A nanobody against HpaR, one mutation at a time

The target was HpaR, the homoprotocatechuate degradation operon regulator from Burkholderia: MCNVHGLLISLLQVREILLAPIRSILNEFSLTEQQWRIISVLAHDDADGLGPGQIAKQCCILHPSLTGILRRLERDGVITREISNIDSRRQLIKLTARGRRLFLMISDRMEVRYRLIEEVYGRENLQNVFTALHGLKG

The starting binder was this nanobody, numbered sequentially rather than by an antibody scheme: QLQLVESGGGLVQAGGSLRLSCTASGSVLQMGWFRQGPGKEREFVAYILIRKGTTYYADSVKGRFTISRDNAKNTLYLQMNSLKSEDTAVYYCAALQFESFSSMVWGKGTRVTVSS

This is the structural model for those sequences.
């Protein structure tokens, strides 16, 4: 029988290990890891914007926490809110030009950290883990 | 795996022009140029969102450099005019291939040297 409980704990532990070298970069930009997840999702989907529910789901952030995070990102000029042309009761959230430049600058800085992670753990090992996790997500 | 191949680098006199090219081996959603000068950290130069055509430029190159794309050839261009010695760098093509949580893919770079 597979040790599912051990797997769940191992995923949390490995996540923390991989995030540690990344957090130093985010701290330099005064960003939390949750804020970085939101910026990243918006940067990858910038055509139509995303609703808060989509962001919560894709970023694995609880709705109550998301409201405050979005307000802060908006105050800092990183995101903007627009009313949907299709449904006037829905908000669409997009990166501003400042938010886009921030994403590009941080992404460039992250590359050094990603290369170090690959050196420590091995590219093949990381690729095998990535492939397995993608299979589980379906 | 996605590959990015840059070309068009070389030696040019200050005030001159060069056009860099970058061909992607597969579909991409966003592309751009970064550069690394001698003894410096790599920095953003220009970027394009392919679906919308929206472009972004670093302040240091705004008005002198133009990013553009030929979708039929899957090729990104950087037209560099009024070149200065501080533009001397290795220029890297970069791309985002997928929606959500993908890392940028980087080319191997092409060297640009601006002589006075």
């Amino acid at each position: 029988m597979c040790n599912v409980h051990g797997l769940l704990i191992s995923l949390l532990q490995v996540r923390e290990i991989l995030l540690a070298p990344i957090r130093s970069i985010l701290n330099e930009f005064s960003l939390t890891e949750q804020q970085w997840r939101i910026i990243s999702v918006l940067a990858h989907d910038d055509a139509d914007g995303l609703g808060p529910g989509q962001i919560a789901k894709q970023c694995c952030i609880l709705h109550p926490s998301l409201t405050g995070i979005l307000r802060r990102l908006e105050r800092d000029g990183v995101i903007t809110r627009e009313i949907s042309n299709i449904d006037s009761r829905r908000q669409l959230i997009k990166l501003t030009a400042r938010g886009r430049r921030l994403f590009l600058m941080i992404s460039d800085r992250m590359e050094v950290r990603y290369r170090l992670i690959e050196e420590v753990y091995g590219r093949e090992n990381l690729q095998n883990v990535f492939t397995a996790l993608h299979g589980l997500k379906g | 795996q996605l590959q990015l191949v840059e070309s068009g680098g070389g030696l040019v006199q200050a005030g001159g022009s060069l056009r860099l090219s970058c061909t992607a081996s597969g579909s991409v959603l966003q592309m751009g140029w970064f550069r690394q000068g001698p003894g410096k950290e790599r920095e953003f130069v220009a970027y394009i969102l392919i679906r919308k055509g929206t472009t972004y430029y670093a302040d240091s190159v705004k008005g002198r450099f133009t990013i553009s794309r030929d979708n039929a050839k899957n090729t990104l261009y950087l037209q560099m005019n009024s070149l200065k010695s501080e533009d001397t760098a290795v220029y890297y093509c970069a791309a985002l291939q997928f929606e959500s949580f993908s890392s940028m893919v980087w080319g191997k770079g092409t060297r640009v040297t601006v002589s006075s």

All structures and binding changes here were predicted by computer, not measured in the lab.

The first mutant, L96W, enlarged a leucine at the base of the binder's CDR3 loop that rested against target H44 and F103. The predicted interaction lost much of its strength relative to the starting design, which remained the parent. The mutant could not be placed reliably on the target, so its contacts were unknown, but tryptophan was probably too bulky for the space leucine filled.

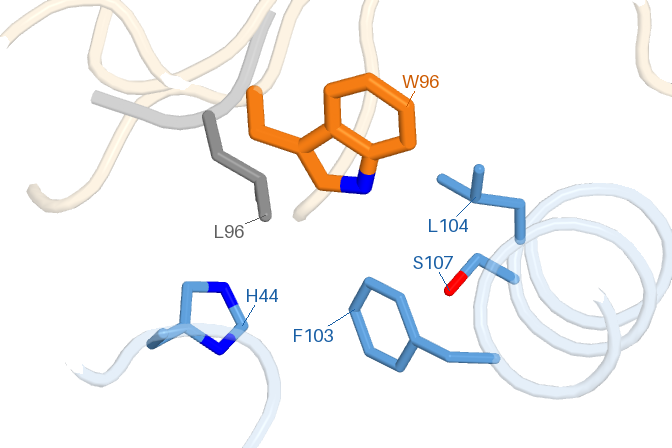
Binder L96W near target H44 and F103, with the old side chain gray, the new one orange and target residues blue. Only one of the repeated predictions is pictured each time, with dashes for its possible hydrogen bonds; the text goes by what most predictions agree on, which may be fewer bonds.

Further along CDR3, F98Q replaced a phenylalanine that had no lasting contact with the target. It made predicted binding stronger, and this mutant became the parent. Glutamine found no steady partner either, and binder W106 lost its hydrogen bond to target E111, so the contacts did not explain the gain.

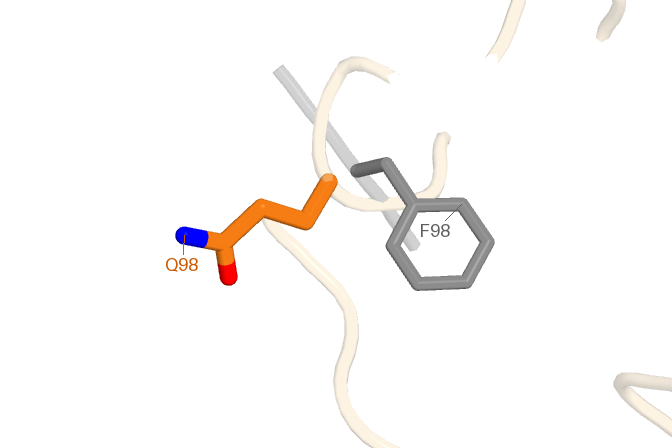
Binder F98Q, with no target residue near enough to be drawn.

Y56R changed a binder tyrosine just past CDR2 that lay against A97 and R100 on a target helix. Binding was predicted to be greatly weakened, and the tyrosine stayed. No dependable pose emerged. Arginine likely gave up the ring's flat packing surface while bringing a positive charge close to the target's own arginine.

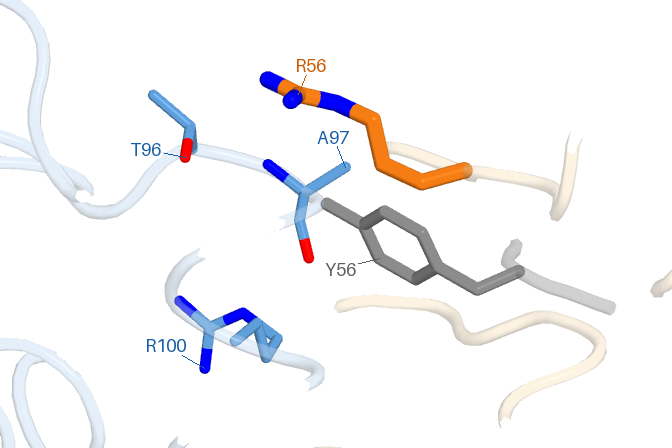
Binder Y56R beside target T96, A97 and R100.

S100R lengthened a CDR3 serine that had hydrogen-bonded to target Q58 in the starting design but had no consistent partner in the parent. When it was introduced, the prediction was tighter binding, and it joined F98Q in a new parent. Binder R100 both lay against target Q58 and hydrogen-bonded to it, suggesting that a longer side chain reached this residue more easily.

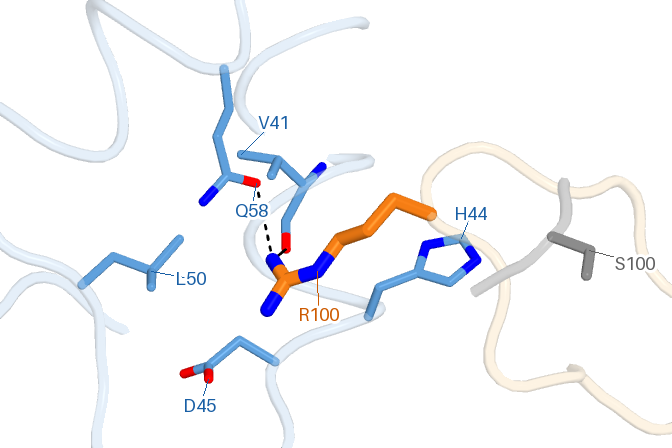
Binder S100R near target V41, H44 and Q58, with the old binder overlaid on the new pose.

In CDR1, Q30E altered a glutamine that hydrogen-bonded to target R100 and to the backbone of target A43. Checked in silico, it looked like a major downgrade and was dropped. The mutant settled into no trustworthy pose. Glutamate resembles glutamine in shape but lacks its hydrogen-bond donor, so the link to the target backbone may have been lost.

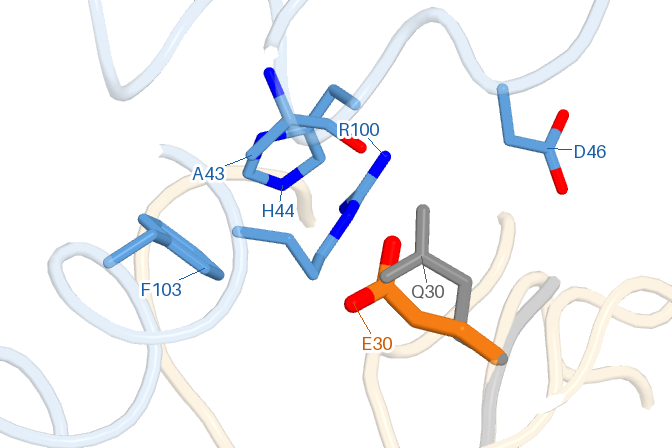
Binder Q30E overlaid on the parent's pose, near target A43, H44 and R100.

Q98F put phenylalanine back in place of the CDR3 glutamine, which still had no regular target contact. The modelled interaction kept about the strength of the parent, and Q98 was retained. The ring only grazed target H44. Glutamine's earlier advantage therefore seemed to depend on the rest of the loop, since it was no longer evident with S100R present.

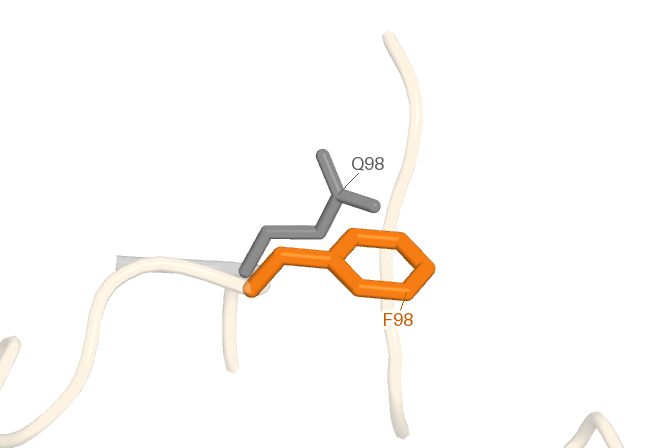
Binder Q98F, with no target residue within drawing distance.

L49Y placed an aromatic ring in CDR2, where leucine sat against target D46 and R100. It made computed binding much weaker and was not kept. Tyrosine held both contacts, added target A47 and hydrogen-bonded to target R100. Elsewhere, however, binder F34 left target D108, binder Y57 lost a backbone hydrogen bond to target R101, and binder K52 moved away from target K94. The larger ring may have shifted the whole nanobody, at a cost that outweighed its local gains.

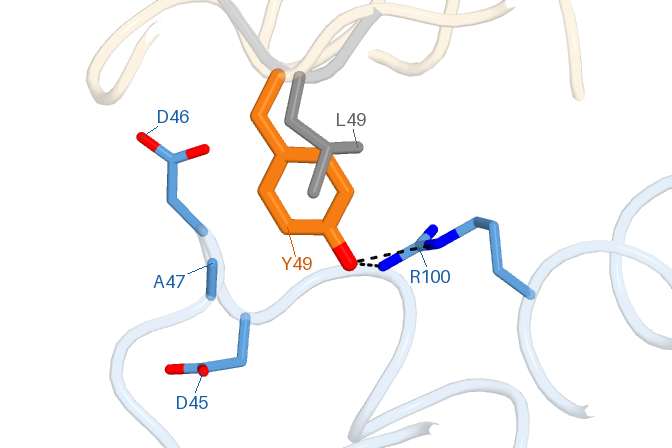
Binder L49Y among target D46, A47 and R100.

Y47L shrank a framework tyrosine just before CDR2 that leaned on target L104. The prediction called binding weakened relative to the parent, so Y47 remained. Leucine touched both target R100 and L104, but binder M104 came away from target S107. The broad ring probably seated the binder along this helix better than a branched side chain could.

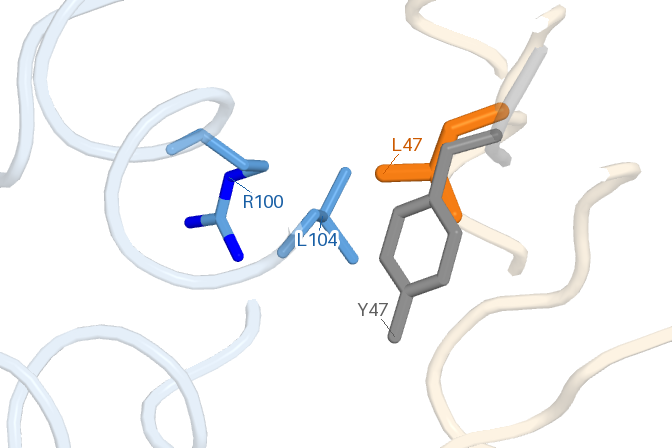
Binder Y47L facing target R100 and L104.

S103P replaced a CDR3 serine that lay against target Y114. With proline introduced, modelled binding tightened, and the mutation was carried forward with F98Q and S100R. Proline met the same tyrosine, so no new partner accounted for the change. Its ring may have packed better on the aromatic side chain, or its restricted backbone may have held the loop in a suitable shape.

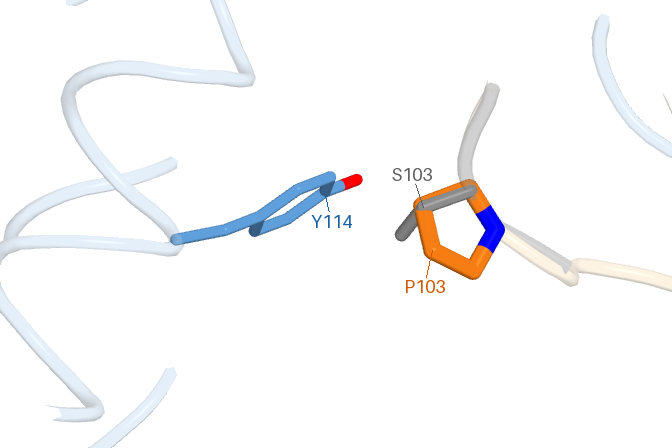
Binder S103P next to target Y114.

L49K put a charge on the CDR2 position where leucine, in this parent, contacted target R100. In silico it looked like a severe downgrade, and leucine was kept. Lysine still lay against that arginine, bringing two positive charges together. Binder R51 also lost its salt bridge to target D48, and binder S102 a hydrogen bond to target H44. Repulsion was the likely cause; together with L49Y, this suggested a site suited to a modest, nonpolar side chain.

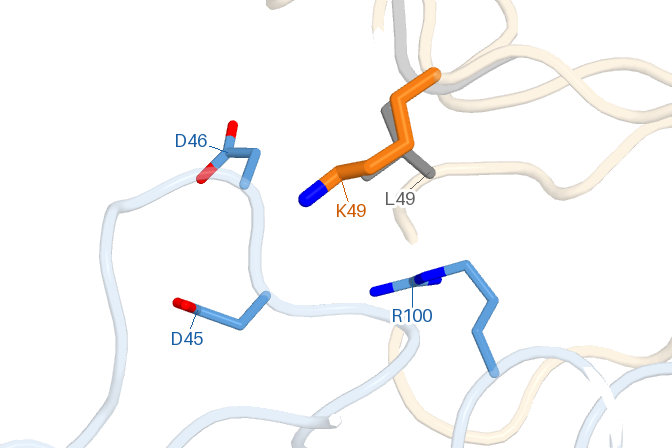
Binder L49K near target D45, D46 and R100.

R100Q removed the charge from the binder's CDR3 arginine, which touched and hydrogen-bonded to target Q58. The predicted interaction was about as strong as before, and the parent kept its arginine. Glutamine preserved the hydrogen bond and rested on target V41, while binder L29 settled against target H44 and D46. Length and hydrogen bonding, more than charge, thus seemed to explain the earlier gain over serine.

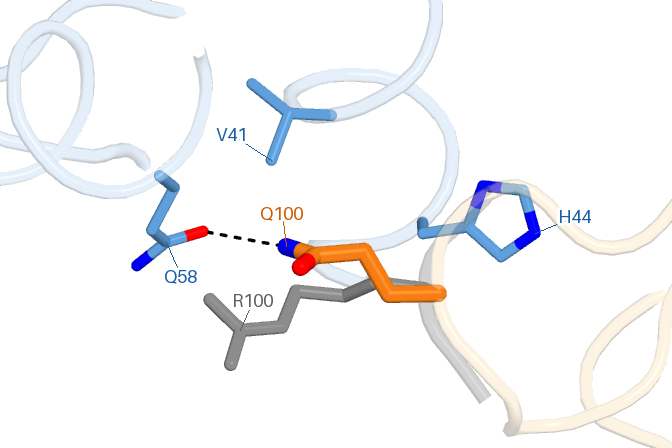
Binder R100Q with target V41, H44 and Q58.

Q30D put a short acid in place of the CDR1 glutamine that bridged target R100 and the A43 backbone. It made predicted binding weaker and was set aside. Aspartate formed a salt bridge with target R100, and binder L29 gained contact with target H44 and D46, but the A43 bond vanished and binder Y47 parted from target R100. Both acids had now done worse than glutamine, suggesting that the backbone hydrogen bond was worth more than a charge pair.

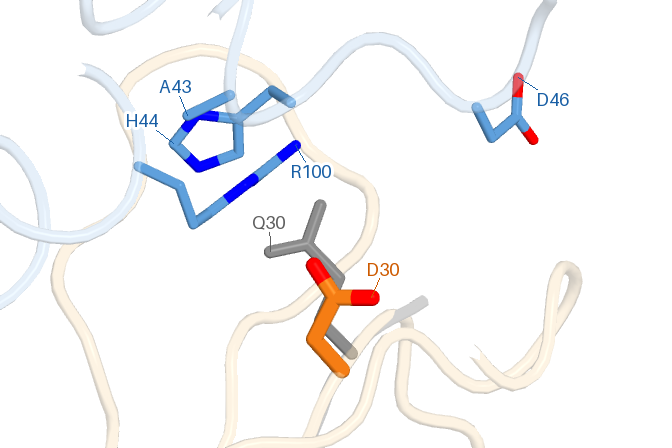
Binder Q30D near target A43, H44, D46 and R100.

L29H changed the neighboring CDR1 leucine, which only brushed target H44 and D46. The computational check looked like a wash, leaving the parent in place. Histidine hydrogen-bonded to the H44 backbone and lay against D46, and binder K52 gained a bond to the backbone of target A47. These gains were perhaps offset by the loss of hydrogen bonds from binder R51 to target D46 and from binder E99 to target H44.

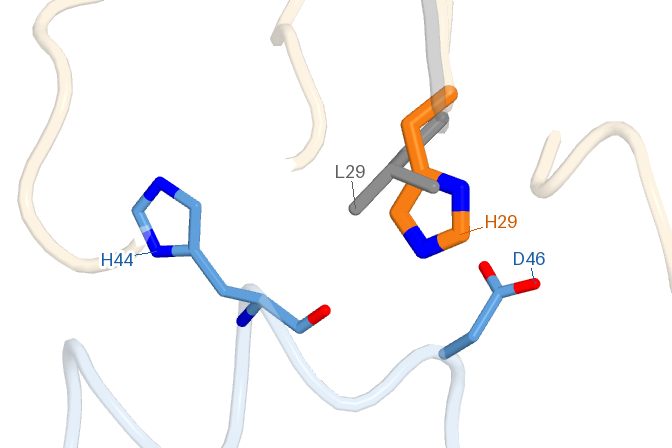
Binder L29H beside target H44 and D46.

L29R swapped the same leucine, in light contact with target H44 and D46, for a long, positive side chain. The modelled interaction lost a great deal of strength against the parent, and L29 stayed. Arginine bonded to the H44 backbone and formed a salt bridge with D46, but binder F34 and R42 stopped packing against target D108, and binder R51 lost its salt bridge to target D48. Accommodating arginine apparently disturbed the wider interface more than histidine had.

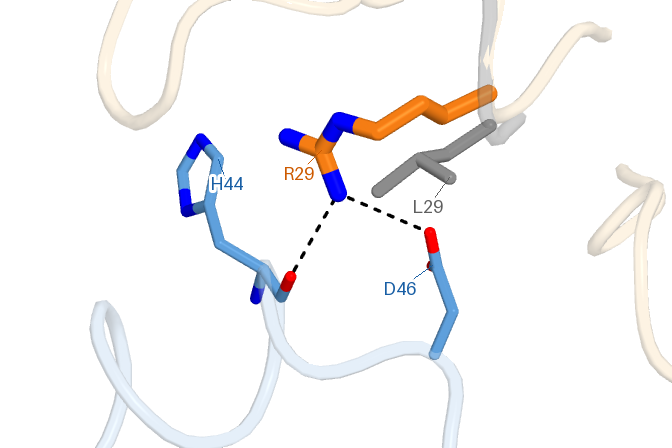
Binder L29R beside target H44 and D46.

I50L moved the branch point of a CDR2 side chain that scarcely reached target D46. It made predicted binding no different, and isoleucine was retained. Leucine stayed just as marginal, although binder R51 lost its hydrogen bond to the D46 backbone. So small a change at the edge of the interface probably had little to disturb.

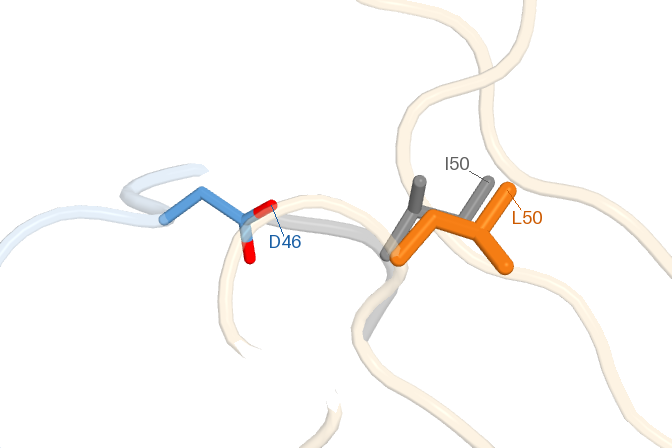
Binder I50L near target D46.

The best design overall carried F98Q, S100R and S103P, and was predicted to bind far better than the start, with a confidently modelled interface: QLQLVESGGGLVQAGGSLRLSCTASGSVLQMGWFRQGPGKEREFVAYILIRKGTTYYADSVKGRFTISRDNAKNTLYLQMNSLKSEDTAVYYCAALQQERFSPMVWGKGTRVTVSS

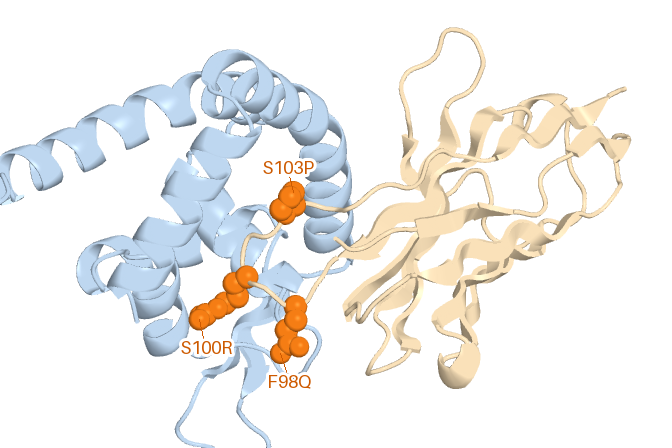
The final complex, with the target pale blue, the binder pale orange and side chains that differ from the start shown as orange spheres.

The predictions favored a binder that covered the helical target surface from A97 to E111 with aromatic and nonpolar side chains. Binder F34, F44, Y47, L49, Y56, L96, M104 and W106 supplied that cover, while binder R42 paired with target D108 and E111, and binder R51 and K52 with D48 in a target loop. Among the binder residues compared, the preferences were tyrosine at 47 and 56, leucine at 49 and 96, and glutamine at 30, which could bond to both target R100 and the A43 backbone. In CDR3, they favored a long polar residue at 100 to reach target Q58, and proline at 103 against target Y114.

Binder positions 98 and 50 tolerated some change, and 29 accepted histidine but not arginine. The predictions argued against extra bulk at binder 49 or 96, positive charge at 49 or 56 beside target R100, and an acid at 30. A new hydrogen bond or salt bridge was no guarantee of better predicted binding, especially when contacts elsewhere were lost along with it.